# A nanobody against a BrnT family toxin

## The starting interface

The starting design is a 117-residue nanobody (VHH) that sits across strands and loops of its target, a bacterial BrnT family toxin.

Target sequence: MRFEWDENKAESNFLKHGIQFEEAVTVFADPYLMFTEDSSHSQGEEREWAIGEMEDGSIVVVVFTMRGERIRIISARKATKRECQEYESGI

Starting nanobody: QLQLVESGGGLVQAGGSLRLSCTASGSTGIMGWFRQGPGKEREFVAVINVIRGSTYYVDSVKGRFTISRDNAKNTLYLQMNSLKSEDTAVYYCAAGLKADLSEFDYWGKGTRVTVSS

A model of the two together, with the target as the first chain:
């Protein structure tokens, strides 16, 4: 599939979290990519989290939604210690 | 090379259920379902990471559809409950050799699902 994003969001995400969306999307090639649901958005917002390893070895959380056959990136940040433990445990 | 064969499509009344199947001729890292409704672009429905077993669904089918896989049979399933007229589409099985959500290289011919009201 193809990735897409809002360039202004990509810029603000980089300033806030230090992660470029071009790098963040490499988690989708991680064989152990973990999908989770964002429970704070129950009103039909299509916000899902992917937790995975970027090419540089960092474990990151990527918020995304599916738009047809495209993957829309909304945000990316480093995983917390607890999130890393969940990813590493196979949950 | 990798072959995907869908089955299980048909005509069903709204509120009913169907189970789609897709048999793969070889090993896969990722498998999923897409659908194309009348006059619409093909859209993602659900995916399973074959290695980790994690699943992801488009919001419009959450709670109604369940994706699963029988590893011994190399068979992917989509259990569709509480069907709506909006679910009418040709459903395609798709797969990739790697567990890479962005790369579905192999596609089935599709199975038609018609939901009548």
């Amino acid at each position: 599939m193809r990735f897409e994003w809002d360039e202004n969001k990509a810029e603000s995400n980089f300033l806030k979290h230090g992660i470029q969306f071009e790098e963040a999307v490499t988690v989708f090639a991680d064989p152990y990519l973990m999908f989770t649901e964002d429970s704070s958005h129950s009103q039909g917002e299509e916000r899902e989290w992917a937790i995975g390893e970027m090419e540089d070895g960092s474990i990151v959380v990527v918020v995304f939604t599916m738009r047809g056959e495209r993957i829309r990136i909304i945000s990316a940040r480093k995983a917390t210690k607890r999130e890393c433990q969940e990813y590493e445990s196979g949950i | 090379q990798l072959q995907l064969v869908e089955s299980g499509g048909g005509l069903v009344q709204a509120g009913g259920s169907l189970r789609l199947s897709c048999t793969a001729s070889g090993s896969t890292g990722i498998m999923g379902w897409f659908r194309q409704g009348p006059g619409k672009e093909r859209e993602f429905v659900a995916v399973i990471n074959v290695i980790r077993g994690s699943t992801y669904y488009v919001d419009s089918v959450k709670g109604r559809f369940t994706i699963s896989r029988d590893n011994a049979k190399n068979t992917l399933y989509l259990q569709m409950n509480s069907l709506k007229s909006e679910d009418t589409a040709v459903y395609y099985c798709a797969a990739g050799l790697k567990a890479d959500l962005s790369e579905f290289d192999y596609w089935g011919k599709g199975t038609r699902v018609t939901v009548s009201s």

All structures and outcomes here come from computation, and none has been measured. Residues are numbered sequentially along each chain, not by an antibody scheme, and every mutation is in the binder.

The binder's second recognition loop, CDR2, lies along target residues P31 to F35. Its third, CDR3, meets target M1, F3, F28 and their neighbours. From the framework, binder F34 and F44 rest on target M1 and M66 respectively, while binder R42 forms a salt bridge with target E69.

Each trial is built on, and compared with, the best design so far, called the working design.

## The three recognition loops

Problem 1. What does N49W, a large aromatic side chain in CDR2, do?

Solution. The modelled interface improves, and N49W enters the working design. Asparagine hydrogen-bonds to the backbone of target P31. Tryptophan bonds to the backbone of target D30 instead and lies against P31, L33 and F35. Binder L101 gains target M66, although binder V47 and L101 lose target F35, and binder S102 loses a backbone bond to target M1. Covering nonpolar surface while still donating a hydrogen bond probably outweighs those losses.

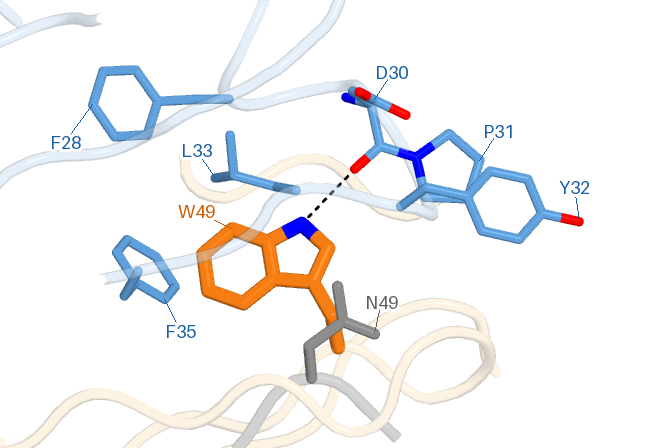
N49W near target F28, D30, P31, L33 and F35, with the old side chain gray, the new one orange and target residues blue. The close-ups each come from a single predicted structure, whose polar contacts are dashed; the discussion ignores those that don't recur across predictions.

Problem 2. How does G29F in CDR1 fare?

Solution. It ranks far worse. Glycine has no steady target contact, and the mutant cannot be placed reliably, so contacts offer no explanation. The loop may need glycine's small size or backbone freedom.

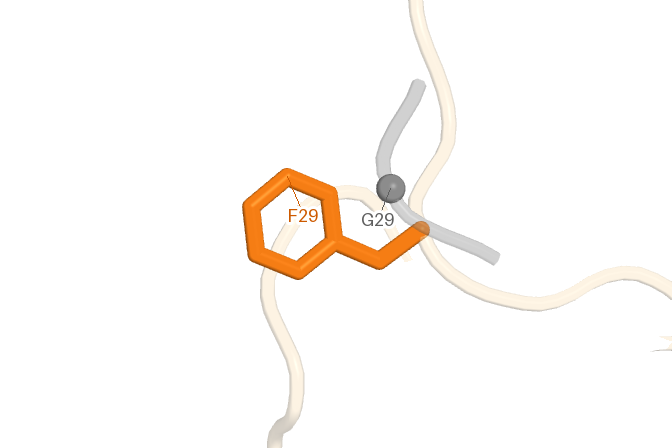
G29F, with no target residue close enough to draw.

Problem 3. What follows from S102L in CDR3?

Solution. Predicted affinity decreases sharply. Serine rests against target F3, whereas the leucine variant has no trustworthy pose. A larger, nonpolar side chain may not fit here, even beside an aromatic ring.

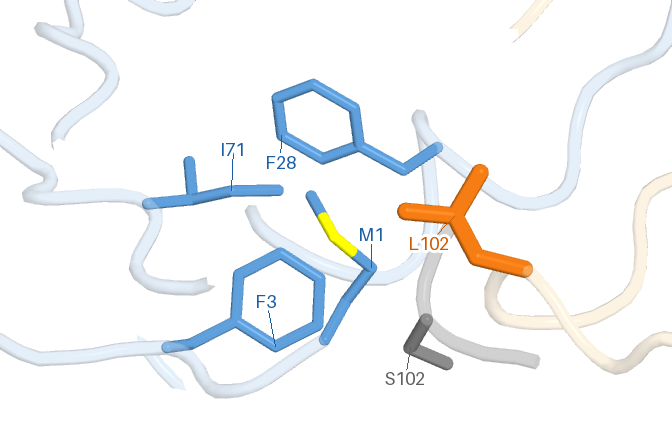
S102L with target M1, F3, F28 and I71.

Problem 4. D105Y trades a charge for a ring late in CDR3. What is the effect?

Solution. The mutant comes out far behind in the prediction. Neither side chain touches the target steadily, but the nanobody shifts. Binder I30, W49 and L101 gain contacts with target A29, F28 and F3 respectively. Meanwhile binder F34 leaves target M1 and E69, and the salt bridge from binder R42 breaks. The harm appears to be indirect, through lost framework contacts.

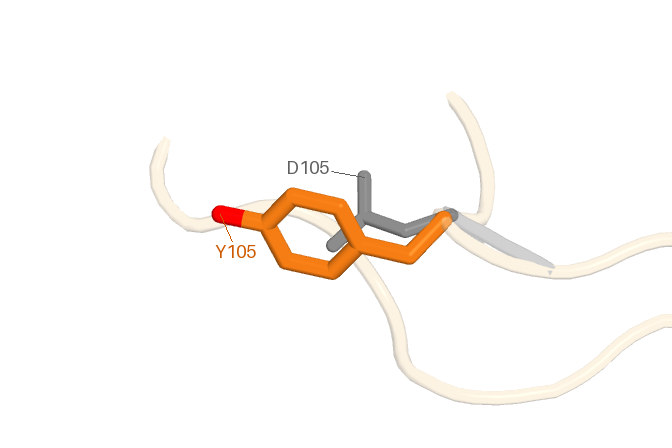
D105Y, with the old binder laid onto the new pose and no target residue near enough to show.

Problem 5. Does I51L, which moves a branch point in a CDR2 side chain, matter?

Solution. The ranking is about the same, so I51 stays. Isoleucine sits against target P31 and Y32, while leucine only grazes them. Some loosening of this contact seems tolerable.

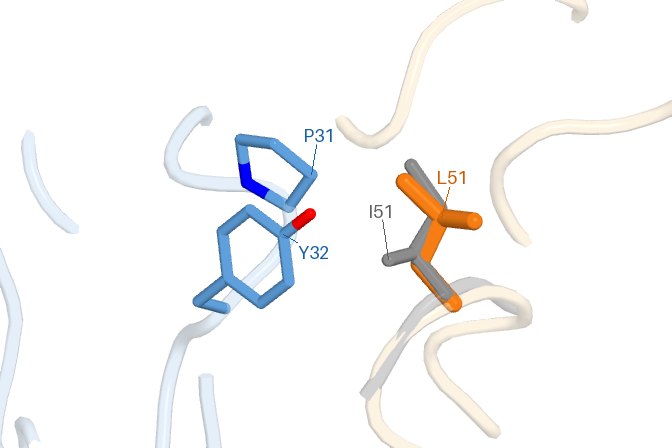
I51L beside target P31 and Y32.

## Around target A29 and the strand surface

Problem 6. What happens when D100V removes a charge from CDR3?

Solution. The mutation is expected to hurt greatly. Aspartate contacts target A29, and with valine no dependable binding arrangement emerges. Aspartate may help shape the loop in a way that branched, nonpolar valine cannot.

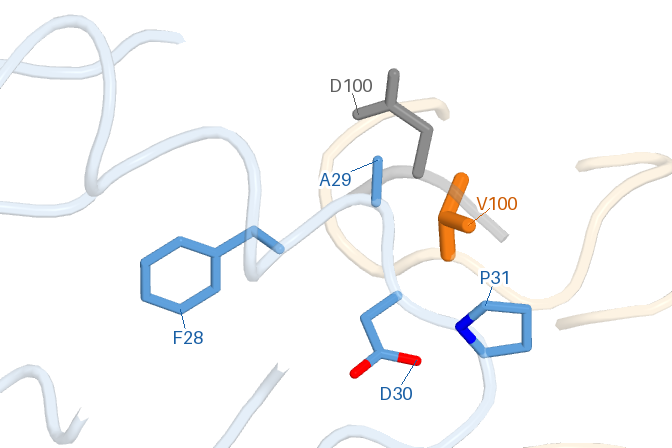
D100V with target F28, A29, D30 and P31.

Problem 7. How does Y56H, just beyond CDR2, compare?

Solution. It ranks worse. Both rings touch target F35, E48, F64 and M66, so no lost partner explains the result. The smaller, more polar histidine probably covers this largely hydrophobic strand surface less well.

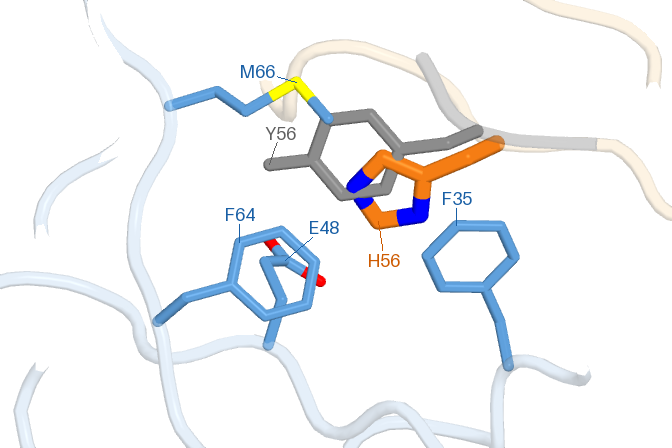
Y56H against target F35, E48, F64 and M66.

Problem 8. D100E keeps the charge and adds one methylene group. What results?

Solution. The modelled interface deteriorates markedly. Glutamate touches target A29 just as aspartate does, leaving the drop unexplained by contacts. Together with D100V, this suggests that aspartate's particular geometry matters and charge alone is insufficient.

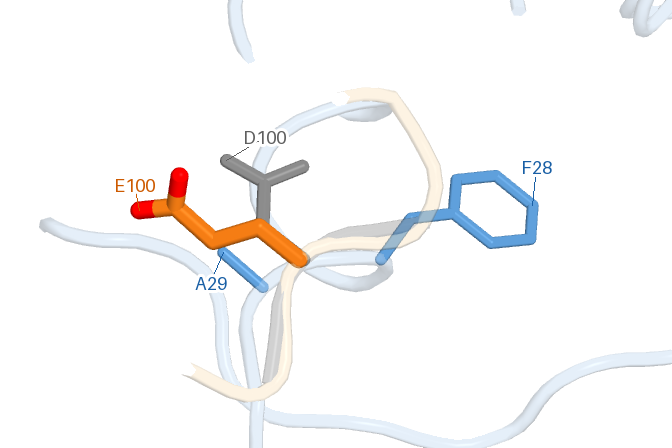
D100E beside target F28 and A29.

## The surfaces around target P31 and F3

Problem 9. What do W49P and S102R do together?

Solution. The pair ranks far worse, and no reliable pose is found. Proline lacks both the indole that covers target P31, L33 and F35 and the donor for the bond to target D30. Arginine brings bulk and charge to the position beside target F3. Either mutation, or both, could be responsible.

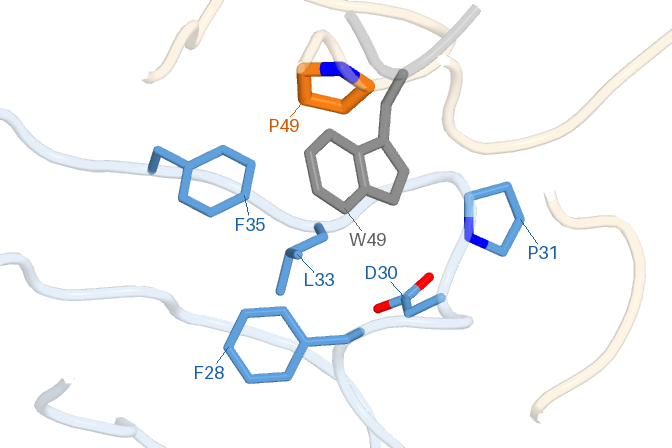
W49P with target F28, D30, P31, L33 and F35.

Problem 10. How do G29F and S102L behave in combination?

Solution. Predicted affinity decreases steeply. In the working design, the serine meets target F3 and the glycine has no steady partner; the mutant's placement is too uncertain for comparison. Each mutation also ranks far worse alone, and neither rescues the other.

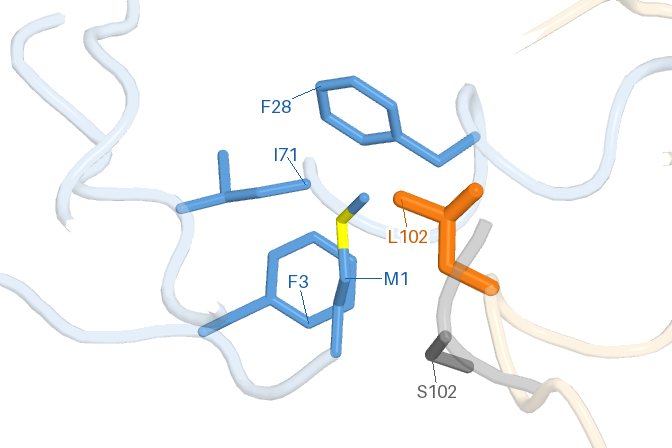
S102L, one of the paired mutations, with target M1, F3, F28 and I71.

Problem 11. What is the effect of enlarging a CDR3 alanine with A99L?

Solution. This design falls far behind in the prediction. Alanine tucks against target P31, but leucine only brushes target A29 and E55 in a shifted pose. Binder I30 gains target A29, and binder W49 and R52 gain bonds to the target backbone. As with D105Y, however, binder F34 and R42 lose their hold on the patch formed by target M1 and E69. Leucine is probably too large for the original fit.

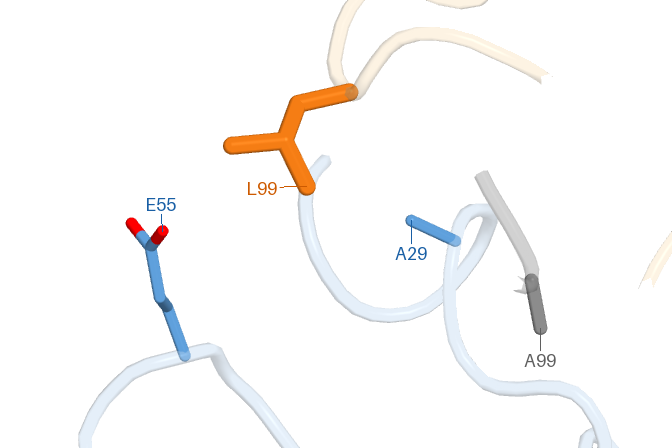
A99L with target A29 and E55, the old binder laid onto the new pose.

## CDR2 along target Y32 to F35

Problem 12. How does R52L, replacing a long, charged side chain, turn out?

Solution. It is expected to hurt severely. Arginine hydrogen-bonds to the backbones of target Y32 and Y87 and lies against Y32, M34 and G90. The leucine variant yields no credible pose, plausibly because its side chain has neither arginine's reach nor its hydrogen-bond donors.

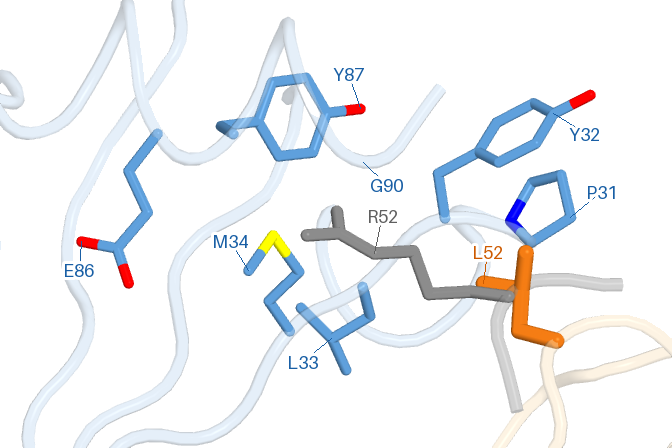
R52L among target P31, Y32, M34, Y87 and G90.

Problem 13. What does an added ring from T55Y do?

Solution. Predicted affinity is essentially unchanged, and T55 stays. Both side chains only skim target F35, and in the mutant binder L101 loses target M66. The ring apparently finds little surface to cover.

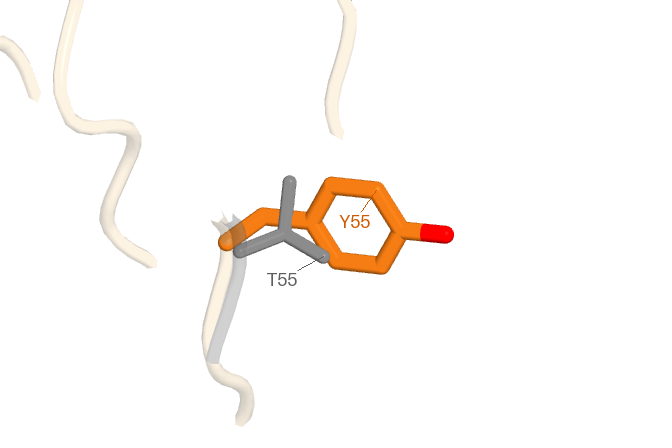
T55Y, with no target residue within drawing distance.

## The patch around target F28 and the binder's loops

Problem 14. What comes of pairing I51V in CDR2 with L101I in CDR3?

Solution. The pair comes out ahead in the prediction, and both mutations join N49W in the working design. Valine keeps the contacts with target P31 and Y32. Binder I101 keeps target M1, F28 and I71, including the backbone bond to F28, and exchanges target M66 for F3. Binder W49 now also touches target F28. Isoleucine's branching may suit this hydrophobic patch, but neither mutation is tested alone, so the credit cannot be divided.

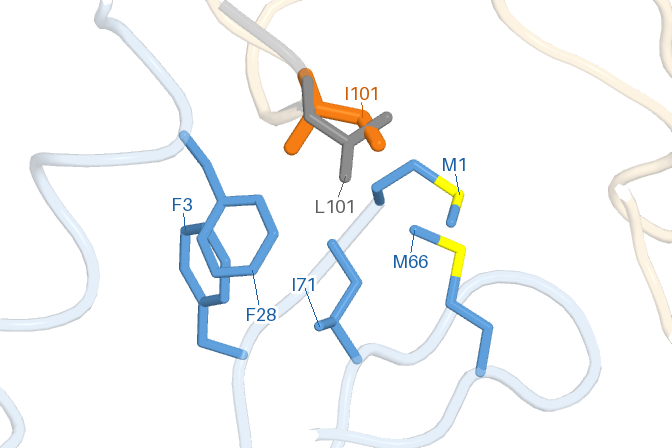
L101I with target M1, F3, F28, M66 and I71.

Problem 15. V51W and I101Y make those same positions aromatic. How does the design respond?

Solution. It ranks far worse. Valine fits against target P31 and Y32, and isoleucine against target M1, F3, F28 and I71, but the aromatic variant cannot be positioned with confidence. Crowding at one or both sites is a reasonable inference.

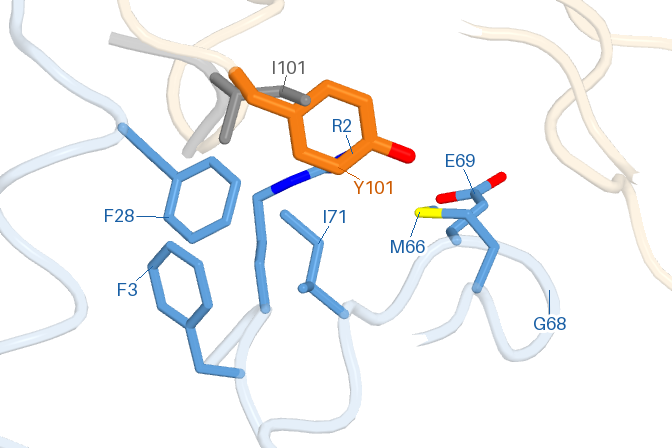
I101Y near target F3, F28, M66, E69 and I71.

Problem 16. What happens with V51A and R52I, neighbours in CDR2?

Solution. The modelled interface deteriorates. Alanine loses target Y32 and scarcely reaches P31. Isoleucine retains target Y32 and M34, but loses G90 and the hydrogen bonds to the backbones of target P31, Y32 and Y87. Elsewhere, binder R42 adds packing with target E69, and binder I101 loses target M1. The missing bonds fit the lesson of R52L, though V51A may contribute.

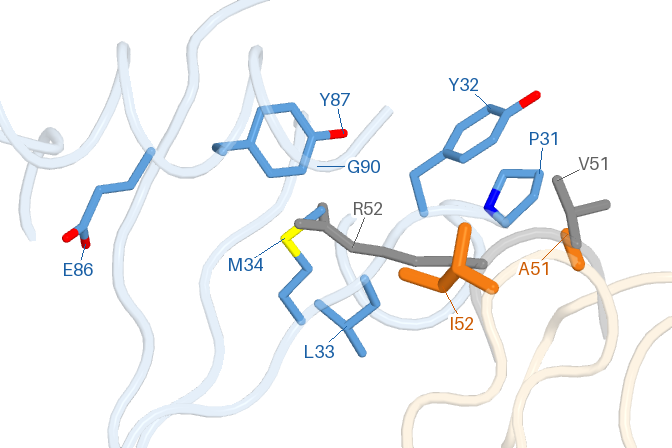
R52I and V51A with target P31, Y32, M34, Y87 and G90.

Problem 17. How does G29F fare now that the working design carries V51 and I101?

Solution. Predicted affinity again decreases greatly. This time a pose is available, and neither glycine nor phenylalanine steadily contacts the target. Binder W49 loses target F28, which hardly explains so large a drop. An indirect effect on loop shape would fit every trial containing G29F.

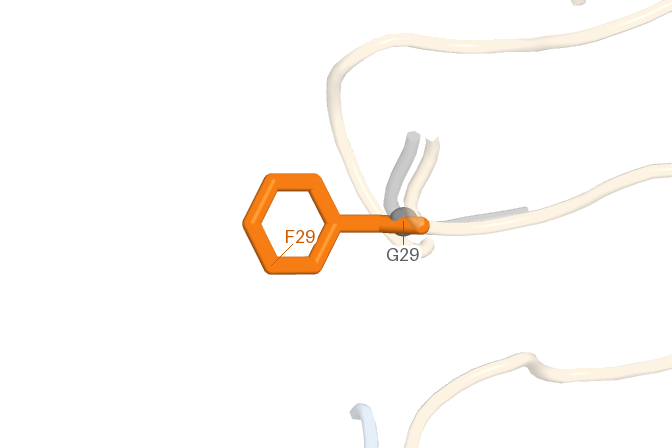
G29F, with no target residue near enough to appear.

## What this target wants from a binder

The best design overall comes from trial 14 and carries N49W, I51V and L101I. It ranks far better than the start, and its predicted interface is moderately confident.

Final nanobody: QLQLVESGGGLVQAGGSLRLSCTASGSTGIMGWFRQGPGKEREFVAVIWVVRGSTYYVDSVKGRFTISRDNAKNTLYLQMNSLKSEDTAVYYCAAGLKADISEFDYWGKGTRVTVSS

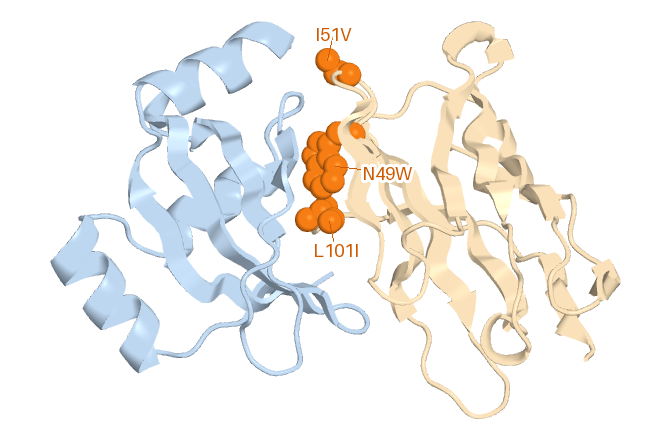
The whole final complex, with the target pale blue, the binder pale orange and the side chains from N49W, I51V and L101I as orange spheres.

The predictions favor closely fitted hydrophobic contacts supported by hydrogen bonds to the target's backbone. In and beside CDR2, that means tryptophan at binder position 49 over target P31, L33 and F35, arginine at 52 reaching target Y32 and Y87, and tyrosine at 56 on the strand surface. Binder positions 51 and 101 suit moderate aliphatic side chains, with valine and isoleucine the best pair tried. Binder F34 and R42 also appear worth keeping against target M1 and E69, since both shifted poses lose these contacts and rank far worse.

Around those anchors, the predictions favor leaving binder G29, A99 and S102 small and keeping aspartate at 100 and 105. They argue against shortening binder R52 to a nonpolar residue, placing aromatics at 51 and 101 together, or assuming that a position without target contacts is free to change.